The target was the small subunit of exodeoxyribonuclease 7 from Hahellaceae, possibly just one domain of it: MKLADFENTLQQLEGLVQKLERGDLSLDESLSVYEQGISLSRHCQQALQTAEQKVTLLSREAIAALQKSGDGKVPTPEEEAGR

The starting binder was an antibody Fv, with a heavy and a light variable chain: VH: EVQLQQSGPELVKPGASVKMSCKASGYIFTRRSMHWVKQKPGQGLEWIGYINPRNGNTKYNEKFKGKATLTSDKSSSTAYMELSSLTSEDSAVYYCARDSTFRYWGQGTLVTVSA VL: DIVMTQSPATLSVTPGDRVSLSCRASQSILDYLHWYRQKSHESPRLLIKYAKRLNSGIPSRFSGSGSGSDFTLSINSVEPEDVGVYYCQNDLGIPLTFGSGTKLEIK

A model of the two together, with the target as the first chain:
């Protein structure tokens, strides 16, 4: 999921919450909106987990590159700030 | 059997205010939000906002904040909209509509702002 | 604000023609899109809700398709009573927004 897609998904979630607050929906409509909200929330959680795994991999690659440079300093994963 | 009956046409001067009504029947008034929509002559539709009659909560299109005020009266099953500081840009038909799918519409209230 | 773009602006047809009206949202609105027809001097009338569901009392010649940001209203055999302006409406998020409309005319 690209950053733009993630931001759009958050806007969709905000829209769904607003629909539930408006007092416009039947029970069936409310359940459908709630179900879509859970699905979008799970999608966002998966995208965040994927980004965390990429940061971990890049931290390992940075450590490997510093080891090849040969001065013996090795940053820990905690010292690398993710974006 | 759901009916939304709006108040009659208004001819008003610039700078004045107008308050129009939308009387609901055929359903439990407090169970559904009432929306308001503007249509200038020969033009499209513009959402103004809604009121939830159960708790009085409102949301407005930012374009209409300070222009429109939505209220309701549970005892008469009537929603109201007041437009303030009228200009020629406010000349339009104003509809009330129930629910965000707008299944039920009032007949419209024509507001004409004329010097 | 989610901008709703309708095309064409005007559509002139012969009774019996199959027609398609386009509506595009500036960002995905899932299936929270509704279609209305407004005849001259009347309030709008709901035709299709949630992109694809035909509203009660609407003839089966009307149908809706699409999801996300691209939507289509189809009339499989236009009748003279179908003359009017057709609007699509975003129902995801605040403000609720409408397209500028497609005017359907009989030649």

The site consisted of two helical stretches of the target and the loop between them, Gly23 to Leu25. The heavy chain sat against the loop, around target Arg22 and Asp24. The light chain lay across the helices, from Gln11 to Gln36, and its Asp91 formed salt bridges with target Lys19 and Arg22.

Every structure and binding outcome here came from computation, and none was measured. Residues are numbered sequentially along each chain, without an antibody numbering scheme. Each mutant was compared with the parent sequence, meaning the best design up to that point.

We began in light CDR3 with p.Leu96Glu, which left predicted binding about the same. Leucine had only grazed target Arg22, whereas glutamate formed a salt bridge with it, and the backbone of heavy Ser100 gained a hydrogen bond to target Asp24. Perhaps the cost of stripping water from a new charge offset the gain. The change was not kept.

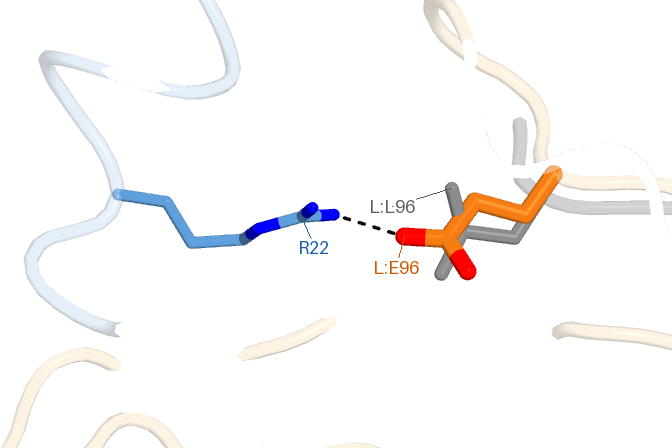
Light p.Leu96Glu beside target Arg22, with the old side chain gray, the new one orange and target residues blue, as in all close-ups. In every panel, a dashed line is a polar contact in that particular model; the discussion ignores those that don't recur across predictions.

Next came light p.Ser28Gln with light p.Ile94Tyr, and the modelled interaction held level. Gln28 lost serine's hydrogen bonds to target Gln12, and light Gln27 lost its bond to Gln11. Tyr94 still lay against target Gln18, but traded a backbone hydrogen bond there for a bond to Arg22. Gains and losses may have cancelled, and the parent sequence stayed.

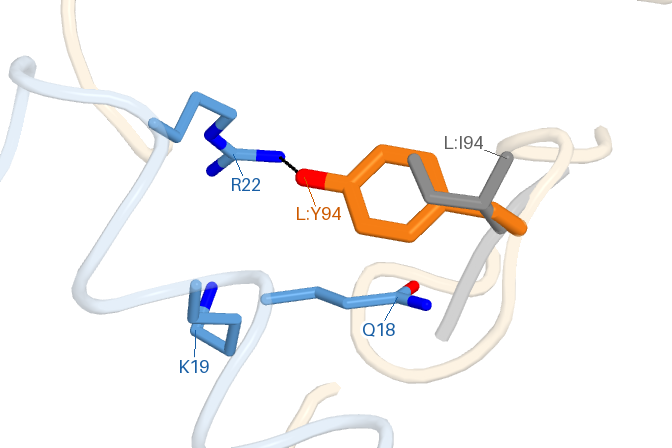
Light p.Ile94Tyr with target Gln18, Lys19 and Arg22.

Light p.Tyr50Ser together with light p.Leu96Trp gave a poorer predicted binder. Tyr50 had rested against target Glu29 and hydrogen-bonded to it, and serine kept no lasting contact. Tryptophan settled against target Arg22, but that residue lost its salt bridge to light Asp91 and its backbone bond to heavy Ser33. At target Asp24, a bond from heavy Ser33 replaced the one from heavy His35. The bulky ring may have disturbed this polar network, although the pairing left the cause uncertain.

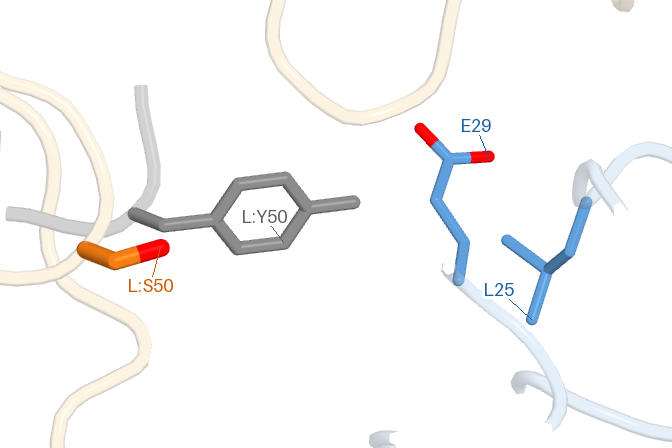
Light p.Tyr50Ser with target Leu25 and Glu29.

Light p.Tyr50Ser was then combined with light p.Ser28Arg, with no real shift in predicted binding. The Glu29 contact vanished again. Arg28 held target Gln12 through its backbone alone, and the backbone of heavy Ser100 picked up a bond to target Asp24. The parent sequence remained, but seeing Ser50 tolerated here cast more suspicion on the earlier tryptophan.

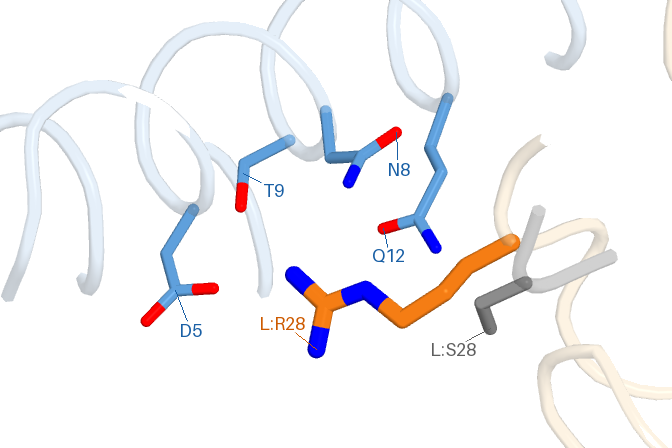
Light p.Ser28Arg with target Asp5, Asn8, Thr9 and Gln12.

The following mutant carried heavy p.Tyr50Phe and light p.Leu92Pro, and the modelled interaction got weaker. Heavy Tyr50 had lain against target Arg22, while light Leu92 had covered Gln12, Gly15 and Leu16. The mutant could not be placed reliably on the target, so its contacts were unknown. Phenylalanine lacks the hydroxyl and proline constrains the backbone, and either could have mattered.

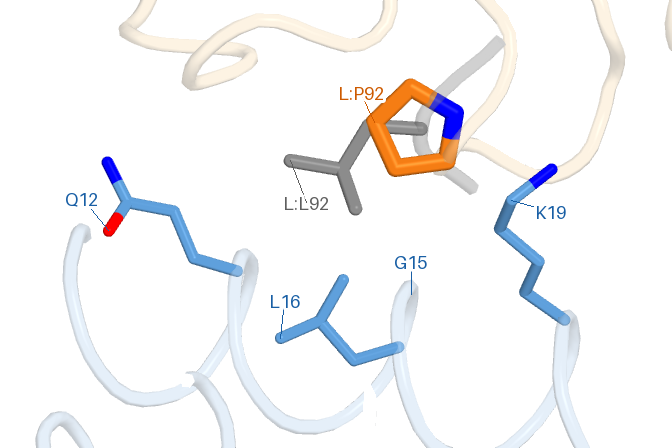
Light p.Leu92Pro with target Gln12, Gly15, Leu16 and Lys19.

On its own, light p.Leu92Lys was expected to hurt binding severely. Again no dependable arrangement of the complex emerged. Target Gly15, having no side chain, leaves an open spot on the helix beside the hydrophobic Leu16. Leucine probably suited that patch in both shape and nonpolar character, whereas lysine would bring in a positive charge near target Lys19.

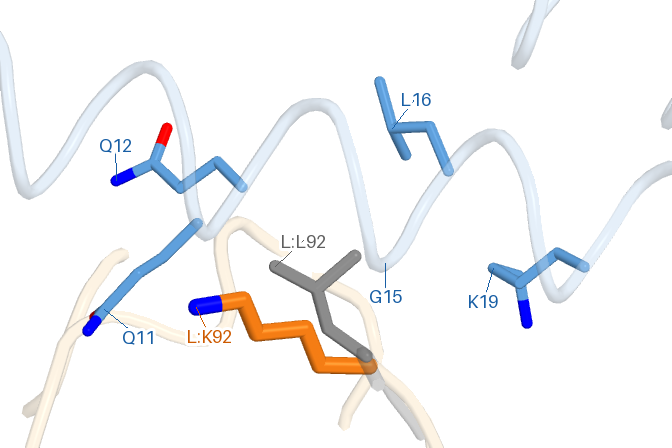
Light p.Leu92Lys with target Gln11, Gln12, Gly15, Leu16 and Lys19.

Light p.Tyr50Leu, also tested alone, made an essentially equal predicted binder and was not retained. Like serine, leucine gave up both the packing and the hydrogen bond with target Glu29. That contact therefore seemed to contribute little, however convincing it looked in the structure.

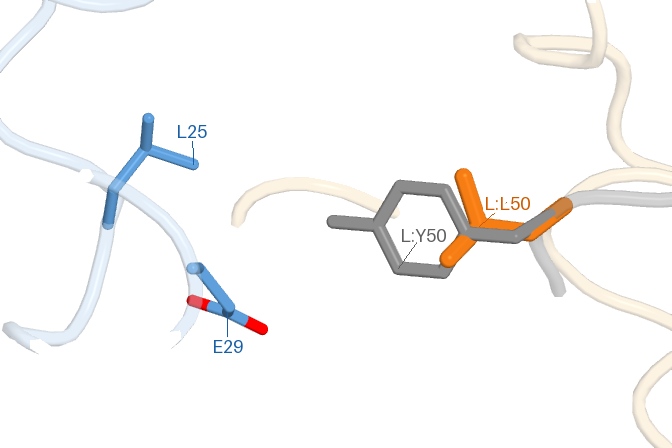
Light p.Tyr50Leu with target Leu25 and Glu29.

With light p.Asp31Glu and light p.Leu96Tyr, the modelled interaction got stronger. Asp31 had scarcely reached target Gln36, and glutamate, one carbon longer, hydrogen-bonded to it. Tyr96 replaced leucine's glancing contact with both packing and a hydrogen bond to target Arg22. Glutamate at 96 had offered only a polar contact and tryptophan only packing, so tyrosine may have supplied a useful combination. The credit could not be divided, and both changes entered the parent sequence.

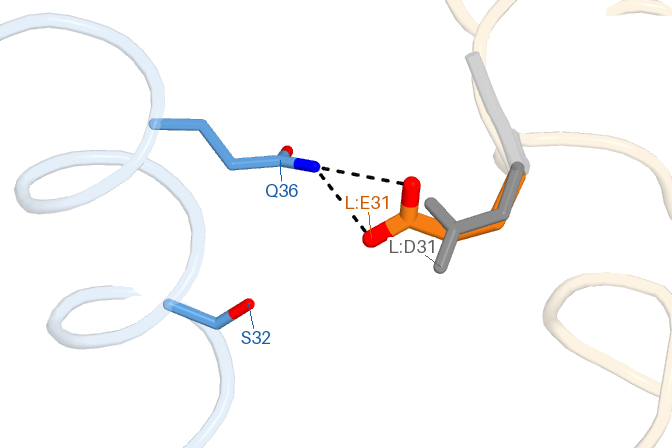
Light p.Asp31Glu with target Ser32 and Gln36.

Heavy p.Tyr50Gly plus light p.Tyr50Met produced a far poorer predicted binder, with no trustworthy binding geometry. The heavy tyrosine had flanked target Arg22, and the light one had met Glu29. Since the light position had tolerated leucine, removal of the heavy ring was the likelier cause, though it was never tested alone.

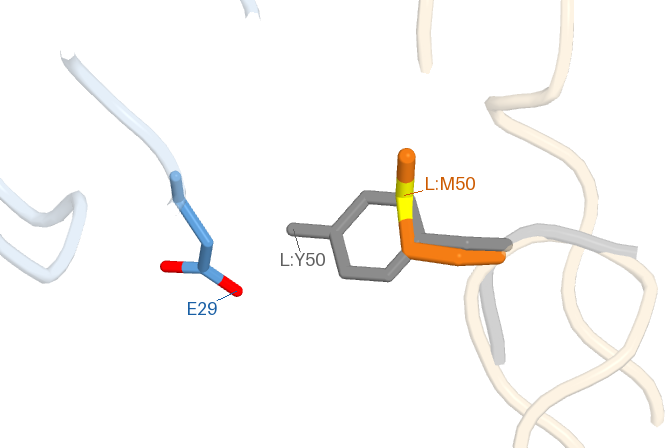
Light p.Tyr50Met near target Glu29, with the mutant laid onto the parent sequence's pose.

Two heavy changes, p.Ser33Gln and p.Arg54Gly, were together expected to hurt. Ser33 had bonded to the backbone of target Arg22 and nestled against Asp24. Glutamine kept the bond but leaned on Arg22 instead, while position 54 had no persistent contact before or after. Heavy Asp99 also ended up close to target Asp24, and repulsion between these acids may have contributed.

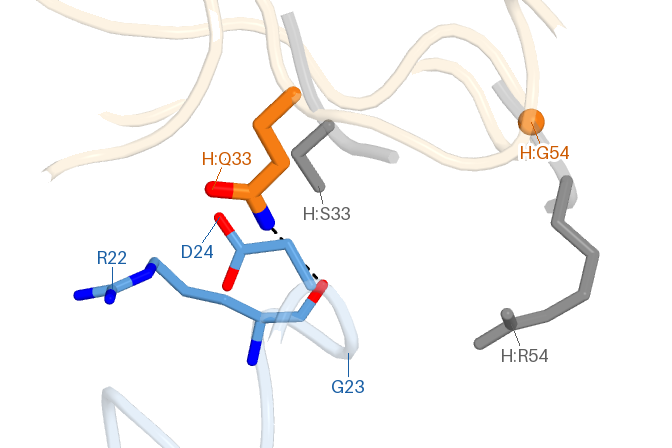
Heavy p.Ser33Gln and p.Arg54Gly with target Arg22, Gly23 and Asp24.

Heavy p.Asp99Gly, a single change in CDR3, yielded a better predicted binder. Neither residue did more than brush target Asp24, and the gains appeared next door. Heavy Ser100 now packed against Asp24, bonded to Arg22 through its backbone and hydrogen-bonded to Glu29, although heavy Ser33 lost its bond to the Arg22 backbone. Glycine plausibly removed an unfavorable charge and let the loop settle closer. This mutant became the parent sequence.

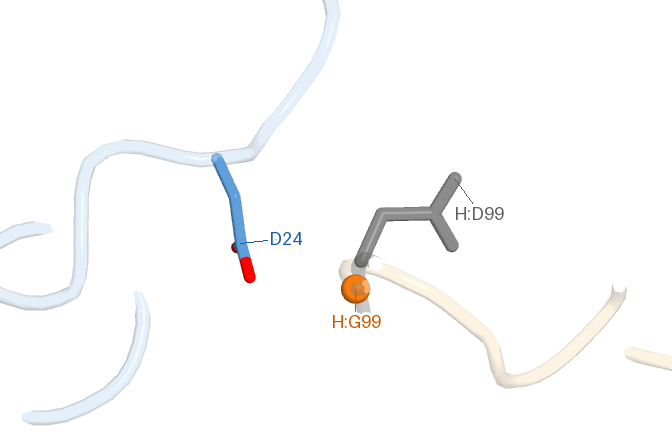
Heavy p.Asp99Gly with target Asp24.

Light p.Gln27His with light p.Ser28Gln made little difference to the modelled interaction. Histidine lost glutamine's hydrogen bond to target Gln11 and hardly met that residue, while Gln28 bonded to Gln12 through its backbone. Neither change was kept. As with the earlier changes at 28, this edge of the interface appeared forgiving.

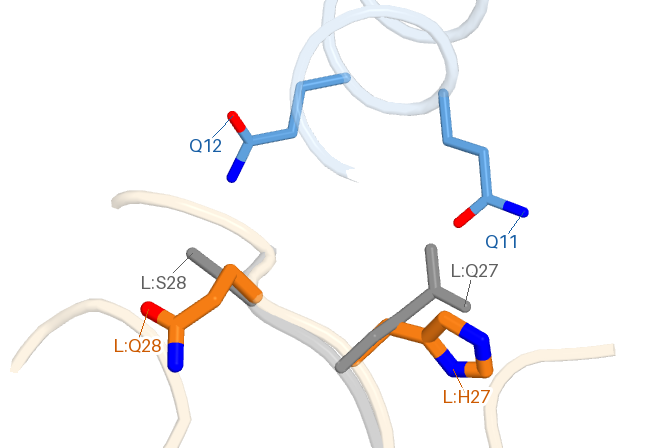
Light p.Ser28Gln and p.Gln27His with target Gln11 and Gln12.

The pair light p.Tyr32His and light p.Gly93Phe was expected to help. The smaller histidine gave up tyrosine's contact with target Val33, but still lay against Leu16 and Lys19, kept the hydrogen bond to Gln36 and added one to Lys19. Gly93 had only skimmed target Gly15 and Gln18, whereas phenylalanine spread over Gln11 and Gln12. Elsewhere, heavy Ser33 switched its bond from Asp24 back to the Arg22 backbone, and light Ile94 lost its backbone bond to Gln18. The new packing, the new bond or both could explain the gain, and the two changes were carried forward together.

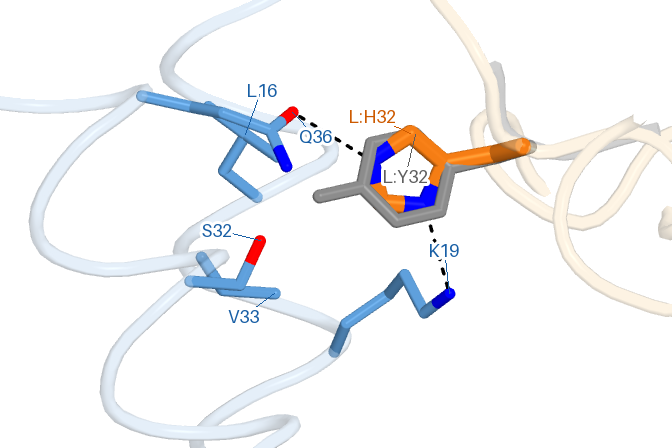
Light p.Tyr32His with target Leu16, Lys19, Ser32, Val33 and Gln36.

Under heavy p.Arg32Val and heavy p.Gly99Gln, the modelled interaction weakened. Valine packed against target Asp24, as arginine had, and Gln99 added a bond to the Asp24 backbone. Heavy Ser33 shifted its bonding from Arg22 to Asp24, and heavy Ser100 gained a bond to Arg22, but heavy His35 lost its hold on both. Crowding at 99 or the loss of positive charge near Asp24 might have outweighed the new bonds.

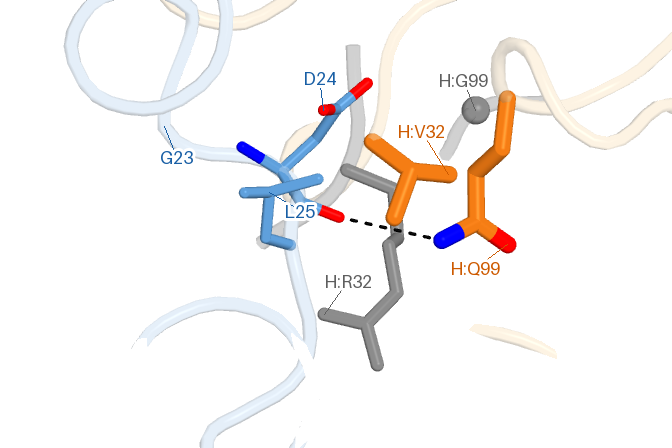
Heavy p.Arg32Val and p.Gly99Gln with target Gly23, Asp24 and Leu25.

Light p.Leu30Glu made for a poorer predicted binder. Leucine had covered target Gln12 and Leu16, but glutamate kept only Gln12, and light Leu92 lost its own contact with that residue. As at position 92, a charged side chain seemed ill suited to the surface around Leu16.

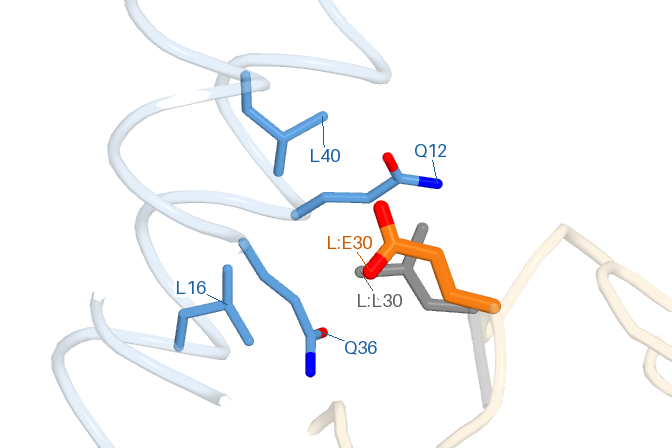
Light p.Leu30Glu with target Gln12, Leu16, Gln36 and Leu40.

The best design overall thus combined heavy p.Asp99Gly with light p.Asp31Glu, p.Tyr32His, p.Gly93Phe and p.Leu96Tyr. It was a far better predicted binder than the start, and its interface was modelled with confidence.

Its sequence was: VH: EVQLQQSGPELVKPGASVKMSCKASGYIFTRRSMHWVKQKPGQGLEWIGYINPRNGNTKYNEKFKGKATLTSDKSSSTAYMELSSLTSEDSAVYYCARGSTFRYWGQGTLVTVSA VL: DIVMTQSPATLSVTPGDRVSLSCRASQSILEHLHWYRQKSHESPRLLIKYAKRLNSGIPSRFSGSGSGSDFTLSINSVEPEDVGVYYCQNDLFIPYTFGSGTKLEIK

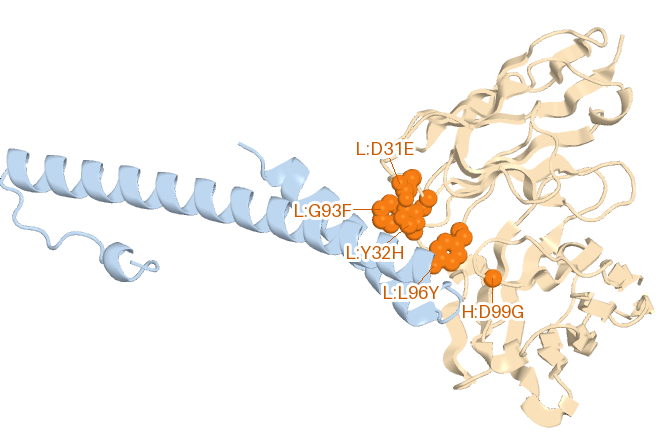
The whole final complex, with the target pale blue, the binder pale orange and side chains that differ from the start as orange spheres.

So what did this target want? Along its helices, the predictions favored nonpolar cover around Leu16, supplied by light Leu30 and Leu92, and disfavored a charged replacement at either position. They also favored, as pairs, light Phe93 over Gln11 and Gln12 with His32 bonding to Lys19 and Gln36, and light Glu31 reaching Gln36 with Tyr96 against Arg22.

Near the loop, the favored arrangement surrounded target Arg22 with the acid of light Asp91 and the rings of light Tyr96 and heavy Tyr50. Heavy Ser33, His35 and Ser100 provided compact polar contacts to Arg22 and Asp24, with glycine preferred to aspartate at heavy 99. Mutants that replaced heavy Tyr50, or carried glutamine at heavy 33 or 99 or tryptophan at light 96, were predicted to bind less well, though each included a second change. Light 27, 28 and 50 looked more tolerant. Overall, the predictions favored keeping the Leu16 patch covered, holding Arg22 with both packing and polar contacts, and keeping negative charge away from Asp24.